# Interface mutations in a minibinder against the immunity protein Tdi1

A phenylalanine flanked by two leucines marks a strikingly hydrophobic loop on the target, a T6SS immunity protein Tdi1 C-terminal domain-containing protein. A 78-residue minibinder covering this loop was varied in rounds, each made from and compared with the best design so far, termed the parent. All structures and binding outcomes below were computed, and none was measured.

Target sequence: MFEIFKKYVGLNDGVISNSPEEFLSSVEGKTFLNGMYRVFNLSEIEKWCKIVVHTFPAYKGQIKVFAYDWLGRIFAVKKLQGTVLMFEPGTGEVFDIPVTIEDFHNVEIVEYHEDSLASEFFNEWYEKQEHYVLKHNECAGYKVPLFLNGDDVVDNLEISDMEVYWEIMMPLINL

Starting binder sequence: MTEEEEKEVLRSQIIEILGLDGADEEEMREFMSHFTLSELQFFLSLAKLKQDLVTTGKPNYKPRDRRQRLIDKYGSFR

In the starting model, binder helices 2 and 3 lay against the target helix bearing V164, I168, P171 and L172. Helix 3 continued over the hydrophobic loop, reaching target L148, while binder Y61 met target L146 and F147. Binder helix 4 crossed a surface combining nonpolar residues with the acidic E108, E114 and D115, and the binder's tail paired with the target strand at V94.

## 1. P59->L

As a result of P59->L, predicted affinity toward the target was gained. The proline, in the binder loop between helices 3 and 4, had only grazed target F147 and N149. Leucine rested against target L148, the backbones of binder K58 and N60 formed hydrogen bonds to target N149, and binder Y61 bonded to target E93, although binder L49 and R64 each lost a contact. A longer nonpolar side chain and a less constrained backbone may have let the two loops fit more closely. This variant became the parent.

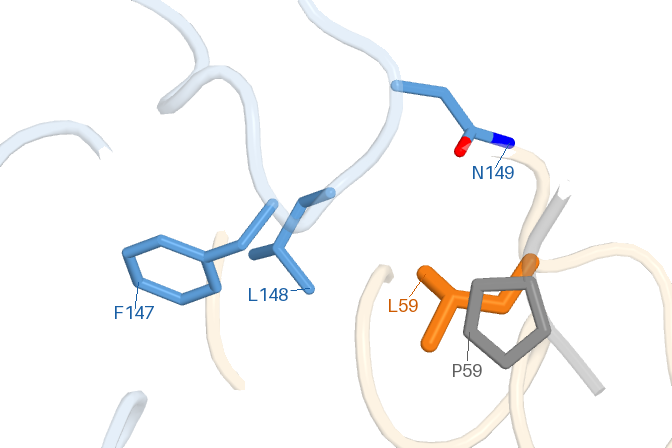
P59->L beside target F147, L148 and N149, with the old side chain in gray, the new one in orange and target residues in blue. Here and below, any dashes link polar atoms that lie close in one sampled model; some don't hold up in repeat predictions, and the text doesn't count them.

## 2. N60->S

Our calculations indicated that N60->S was neutral toward complex formation with the target. This binder loop residue bonded to target N149 through its backbone, and serine did the same. A main-chain interaction can survive a change of side chain, which probably explains the tolerance. The parent was retained.

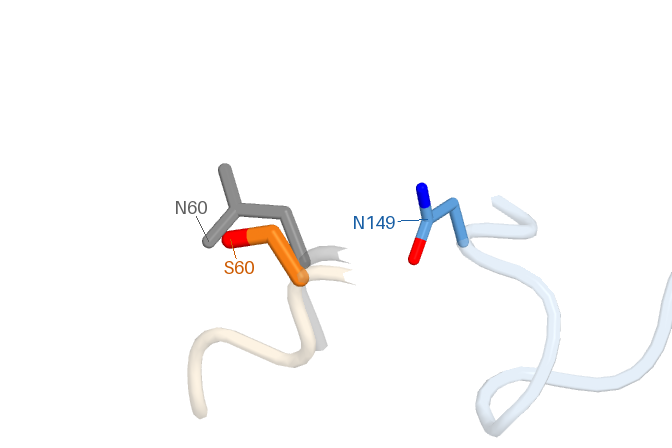
N60->S with target N149.

## 3. L70->A and Y74->F

Predicted binding after L70->A and Y74->F was, tentatively, unchanged. In binder helix 4, L70 had lain against target M86 and F95, whereas alanine only brushed target D115. Phenylalanine at position 74 stayed on target I97 and D115 and added S116, but left F95 and, lacking a hydroxyl, lost the hydrogen bond to E108. Binder S76 also drew away from target E93 and F95. The contacts did not explain why these losses cost so little. Neither mutation was kept.

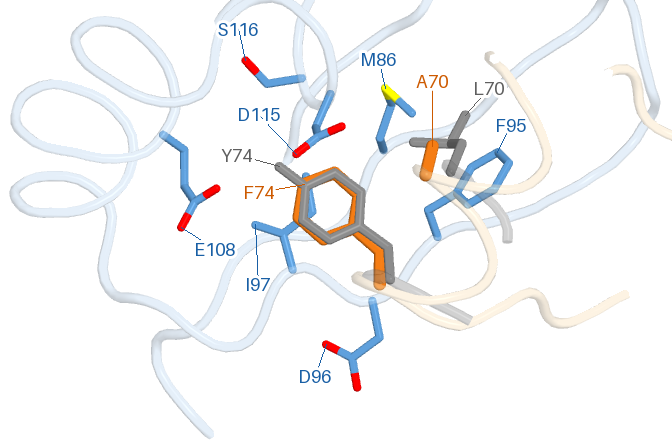
L70->A and Y74->F among target M86, F95, I97, E108, D115 and S116.

## 4. F77->H

With F77->H, the modelled affinity of the binder for the target stayed where it was. In the binder's tail, histidine gave up the phenylalanine's packing against target V94 and D96 but preserved the main-chain hydrogen bond with V94. Binder Y61 gained a backbone bond to target N149. The phenyl ring appeared dispensable, and the parent was unchanged.

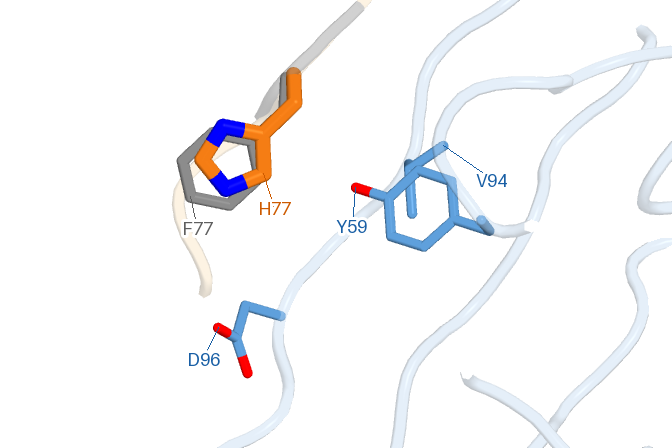
F77->H near target Y59, V94 and D96.

## 5. F35->L and F43->D

When F35->L and F43->D were introduced into the parent, predicted binding to the target was weakened. F35, in the binder loop before helix 3, had covered target V164, E167 and I168, of which leucine reached only V164. In helix 3, F43 had spanned target I168, P171 and L172, and aspartate kept only I168. Thinner coverage of the target helix, or a carboxylate against its nonpolar face, could have been responsible, but the two mutations were not tested separately. Both were discarded.

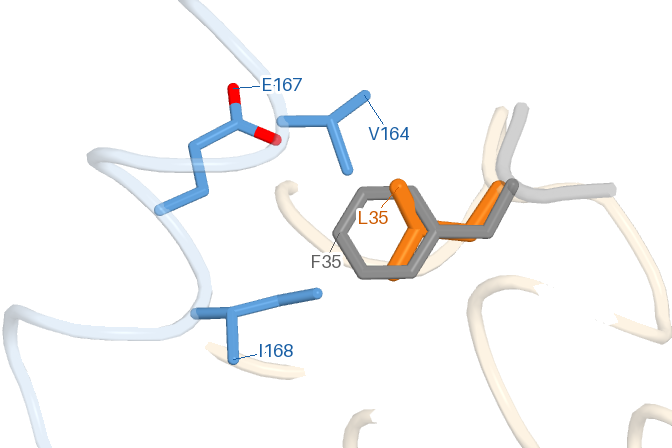
F35->L against target V164, E167 and I168.

## 6. L18->I and R64->S

As a result of L18->I and R64->S, the binder gained computed affinity. In binder helix 1, L18 had scarcely reached target P171, and isoleucine settled against target L175. At loop position 64, serine kept the arginine's contact with target D152 and added a hydrogen bond, as suits a small hydroxyl beside an aspartate. Binder R67 also formed a salt bridge with target D152, while binder Y61 lost its bond to target E93. Either mutation may have contributed, and both were carried forward.

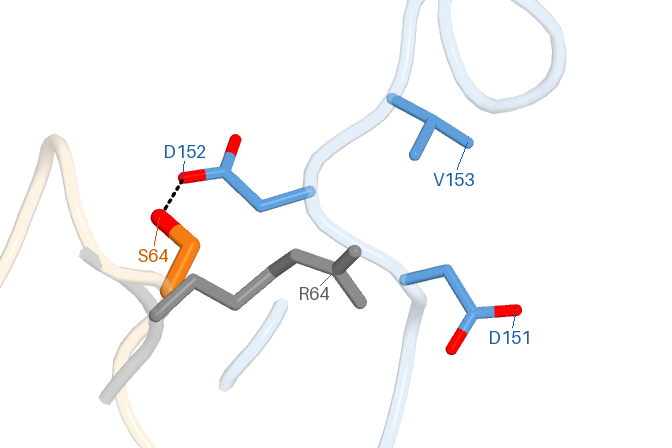
R64->S beside target D151, D152 and V153.

## 7. F43->H and K50->A

After F43->H and K50->A, modelled binding appeared unchanged. Both positions lay in binder helix 3. Histidine held target I168 but not P171 or L172. Alanine still met target L148 but lost the lysine's packing and hydrogen bond with target L172. Binder I18 shifted from target L175 to P171, and binder H34 lost its bond to target E167. Neither large side chain seemed essential, despite its contacts. The parent was retained.

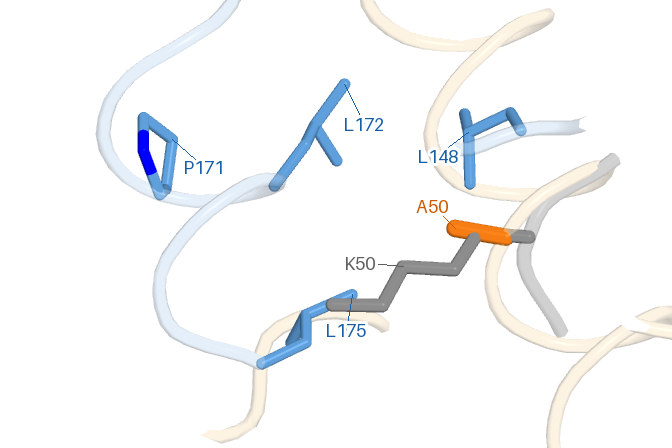
K50->A with target L148, P171, L172 and L175.

## 8. K50->F

Our calculations indicated that K50->F disfavored complex formation. The ring touched target L148 and L175 but lost the contact with L172 and the hydrogen bond to its backbone, and binder I18 was separated from target L175. Because the alanine variant had suffered the same losses without a net penalty, a poor fit of the rigid, bulky ring was the more plausible cause. The mutation was rejected.

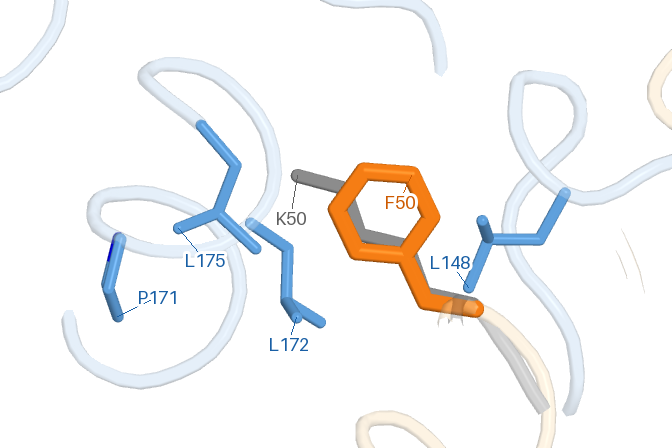
K50->F with target L148, P171, L172 and L175.

## 9. F43->M

With F43->M, expected affinity held steady. Methionine remained against target I168 and P171 and gave up only L172. A flexible nonpolar chain apparently covered this part of the target helix about as well as an aromatic ring. The parent kept F43.

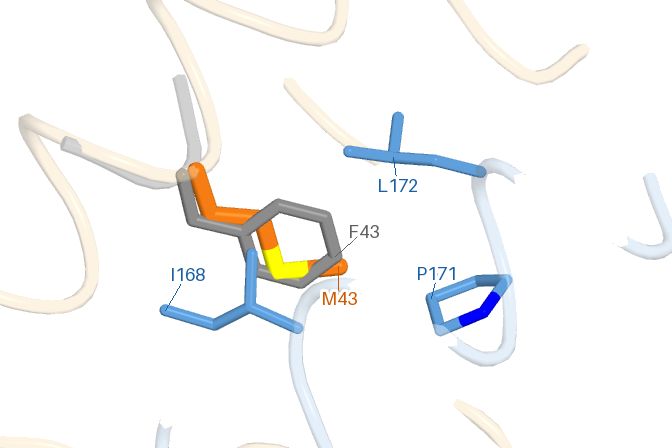
F43->M facing target I168, P171 and L172.

## 10. F43->I and F77->N

Introducing F43->I and F77->N into the parent weakened computed binding. Isoleucine retained only target I168, while asparagine preserved the backbone pairing with target V94. Histidine at position 43 had been tolerated with equally little contact, but here binder F35 also lost target V164 and I168, and binder F42 lost target K143. A β-branched residue in helix 3 may have disturbed its neighbors, although an effect of the asparagine could not be excluded. Neither mutation was kept.

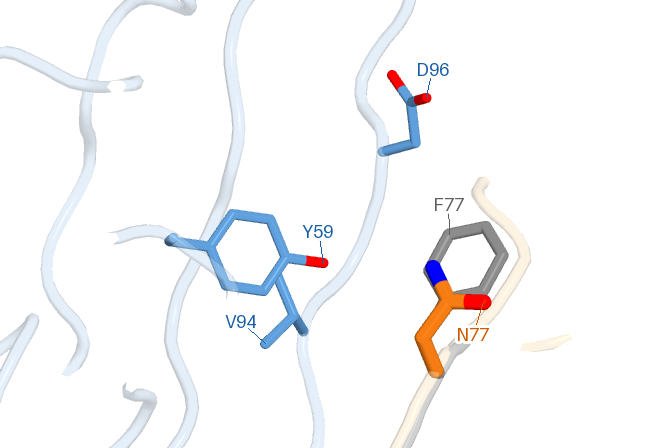
F77->N near target Y59, V94 and D96.

## 11. F43->N and R67->K

As a result of F43->N and R67->K, predicted affinity was neither gained nor lost. Asparagine touched only target I168. In binder helix 4, R67 had formed salt bridges with target E88 and D152, bonded to Y142 and lain against T91 and L146, all close to the like charge of target R73. Lysine kept just the E88 bridge and the proximity to R73. The arginine's network thus seemed to offer little net benefit, though a new contact between binder Y61 and target F147 may have compensated. The parent was retained.

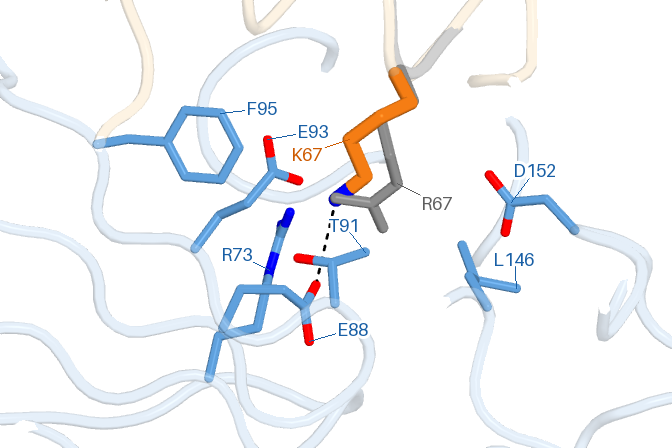
R67->K among target R73, E88, T91, L146 and D152.

## 12. R67->I

Our calculations indicated that R67->I favored complex formation. Isoleucine kept the packing against target T91 and L146, gave up the salt bridges and hydrogen bond, and removed a positive charge from beside target R73, which lysine had not done. Binder Y61 gained contacts with target E93, F147 and N149, while binder F31, L70 and I71 each lost one. Relief of repulsion and better seating of Y61 plausibly outweighed the losses. This variant became the parent.

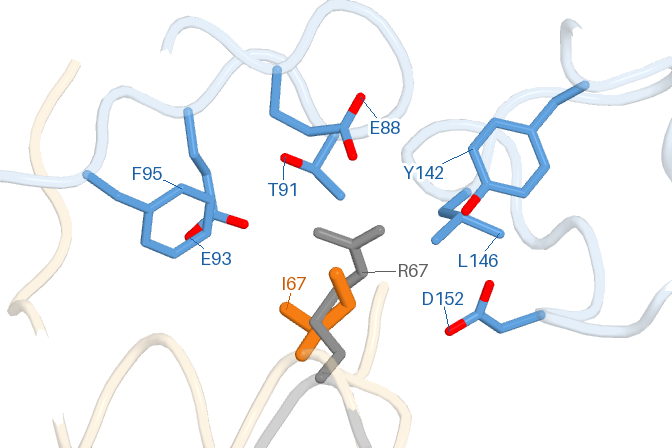
R67->I among target E88, T91, Y142, L146 and D152.

## 13. M28->Q and K50->R

Computed binding after M28->Q and K50->R was tentatively unchanged. In binder helix 2, methionine had rested on target P171, whereas the polar glutamine found no lasting partner. Arginine reproduced the lysine's packing against target L148 and L172 and its hydrogen bonds to the backbones of L172 and L175, and added packing against L175. The effects may have been small or may have cancelled. Neither mutation was carried forward.

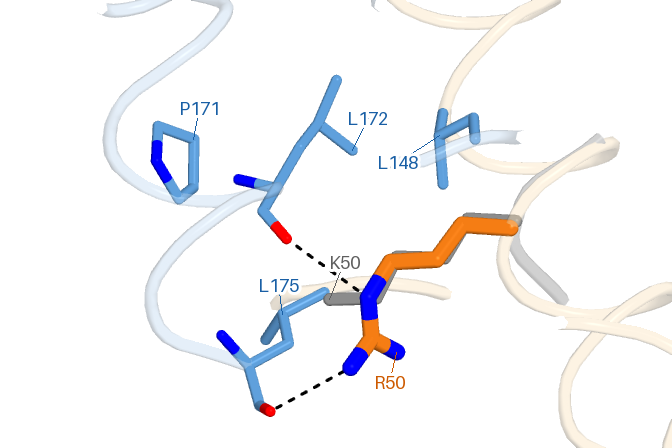
K50->R with target L148, P171, L172 and L175.

## 14. I18->L and F31->I

With I18->L and F31->I, the predicted affinity of the binder rose. The restored leucine touched target P171 and L175, as isoleucine had, and binder L20 gained contact with target L175. In binder helix 2, F31 had leaned on target H54, whereas isoleucine lay against E167. The smaller side chain may have fitted better along that target helix, but the paired change did not isolate its contribution. Both mutations entered the parent.

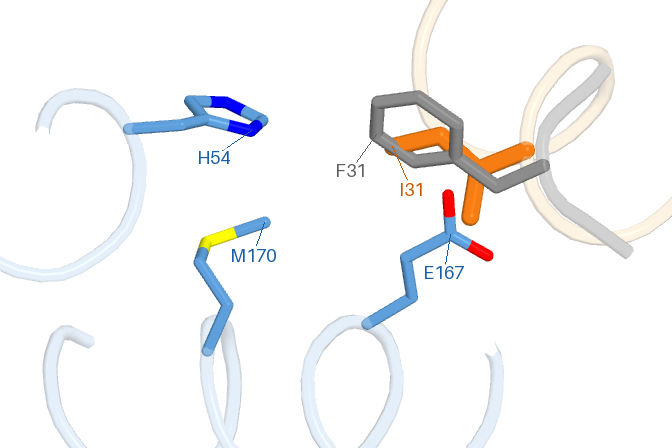
F31->I near target H54, E167 and M170.

## 15. L49->Y

When L49->Y was introduced into the parent, modelled binding was left essentially unchanged. Leucine in binder helix 3 had made only glancing contact with target V144 and L148, and the longer tyrosine engaged both. The contacts did not reveal why the added packing brought no benefit. The parent kept L49.

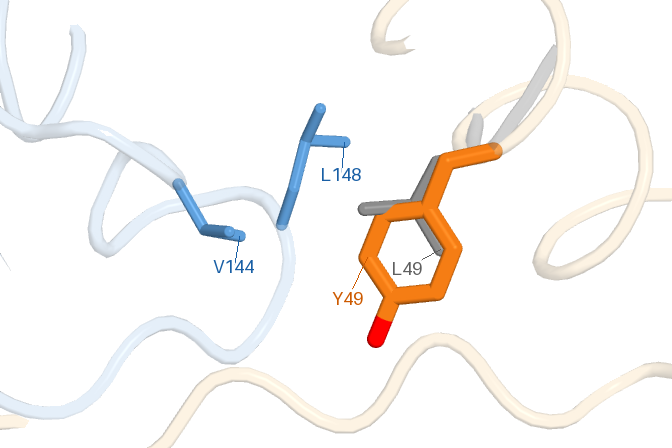
L49->Y beside target V144 and L148.

## 16. F77->H

As a result of F77->H, now made in a later parent, expected affinity was neither gained nor lost. The only steady target contact of binder F77 was by then its main-chain hydrogen bond with target V94, which histidine preserved, as in round 4. The mutation was not adopted.

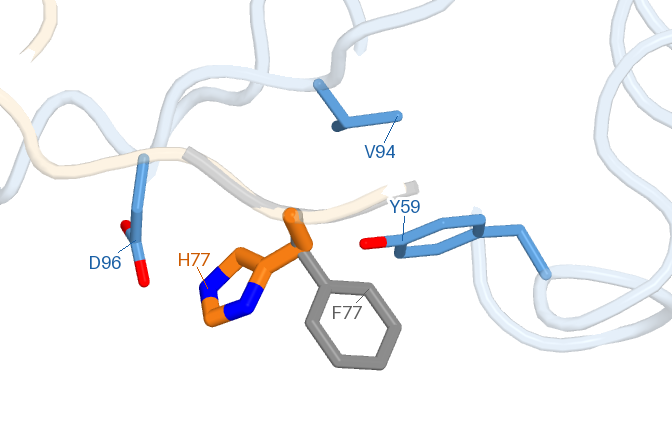
F77->H with target Y59, V94 and D96.

## The best design and the preferences of the target

The variant from round 14 was the best overall. It differed from the start by F31->I, P59->L, R64->S and R67->I, fared far better in the predictions, and had a confidently modelled interface.

Final binder sequence: MTEEEEKEVLRSQIIEILGLDGADEEEMREIMSHFTLSELQFFLSLAKLKQDLVTTGKLNYKPSDRIQRLIDKYGSFR

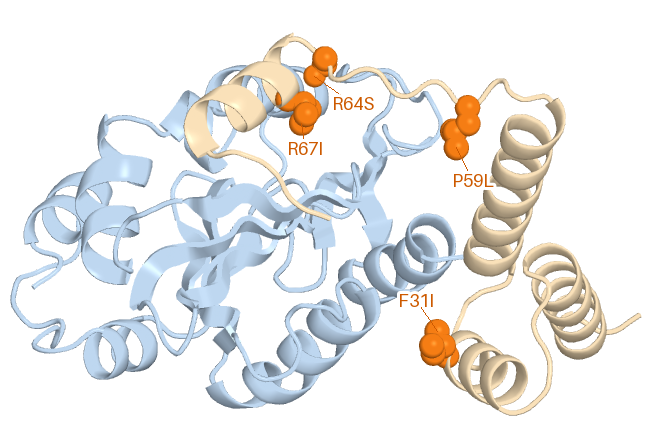
The whole final complex, with the target in pale blue, the binder in pale orange and side chains that differ from the start as orange spheres.

The predictions favored nonpolar coverage of the target from V164 to L175, supplied by binder L18, L20, M28, I31, F35, F42, F43 and L46. At the hydrophobic target loop, the clearest preferences were for aliphatic side chains: leucine at binder position 59 against target L148, and isoleucine at 67 against target T91 and L146. Between them, the binder backbone bonded to target N149, Y61 covered target L146 and F147, and a small hydroxyl at position 64, introduced in a paired change, bonded to target D152. Binder R66, R69 and K73 met acidic target residues, although these positions were not varied.

Other positions were permissive. Binder position 43 accepted methionine and, in paired changes, histidine or asparagine. Position 50 accepted arginine or alanine, also in pairs, and the backbone-bonded positions 60 and 77 accepted serine and histidine, respectively. Extra bulk at 49 brought no advantage. The predictions argued against a positive charge at binder position 67 beside target R73, against phenylalanine at 50, and against the pairs F35->L with F43->D and F43->I with F77->N, both of which thinned the contact of positions 35 and 43 with the target helix at the same time.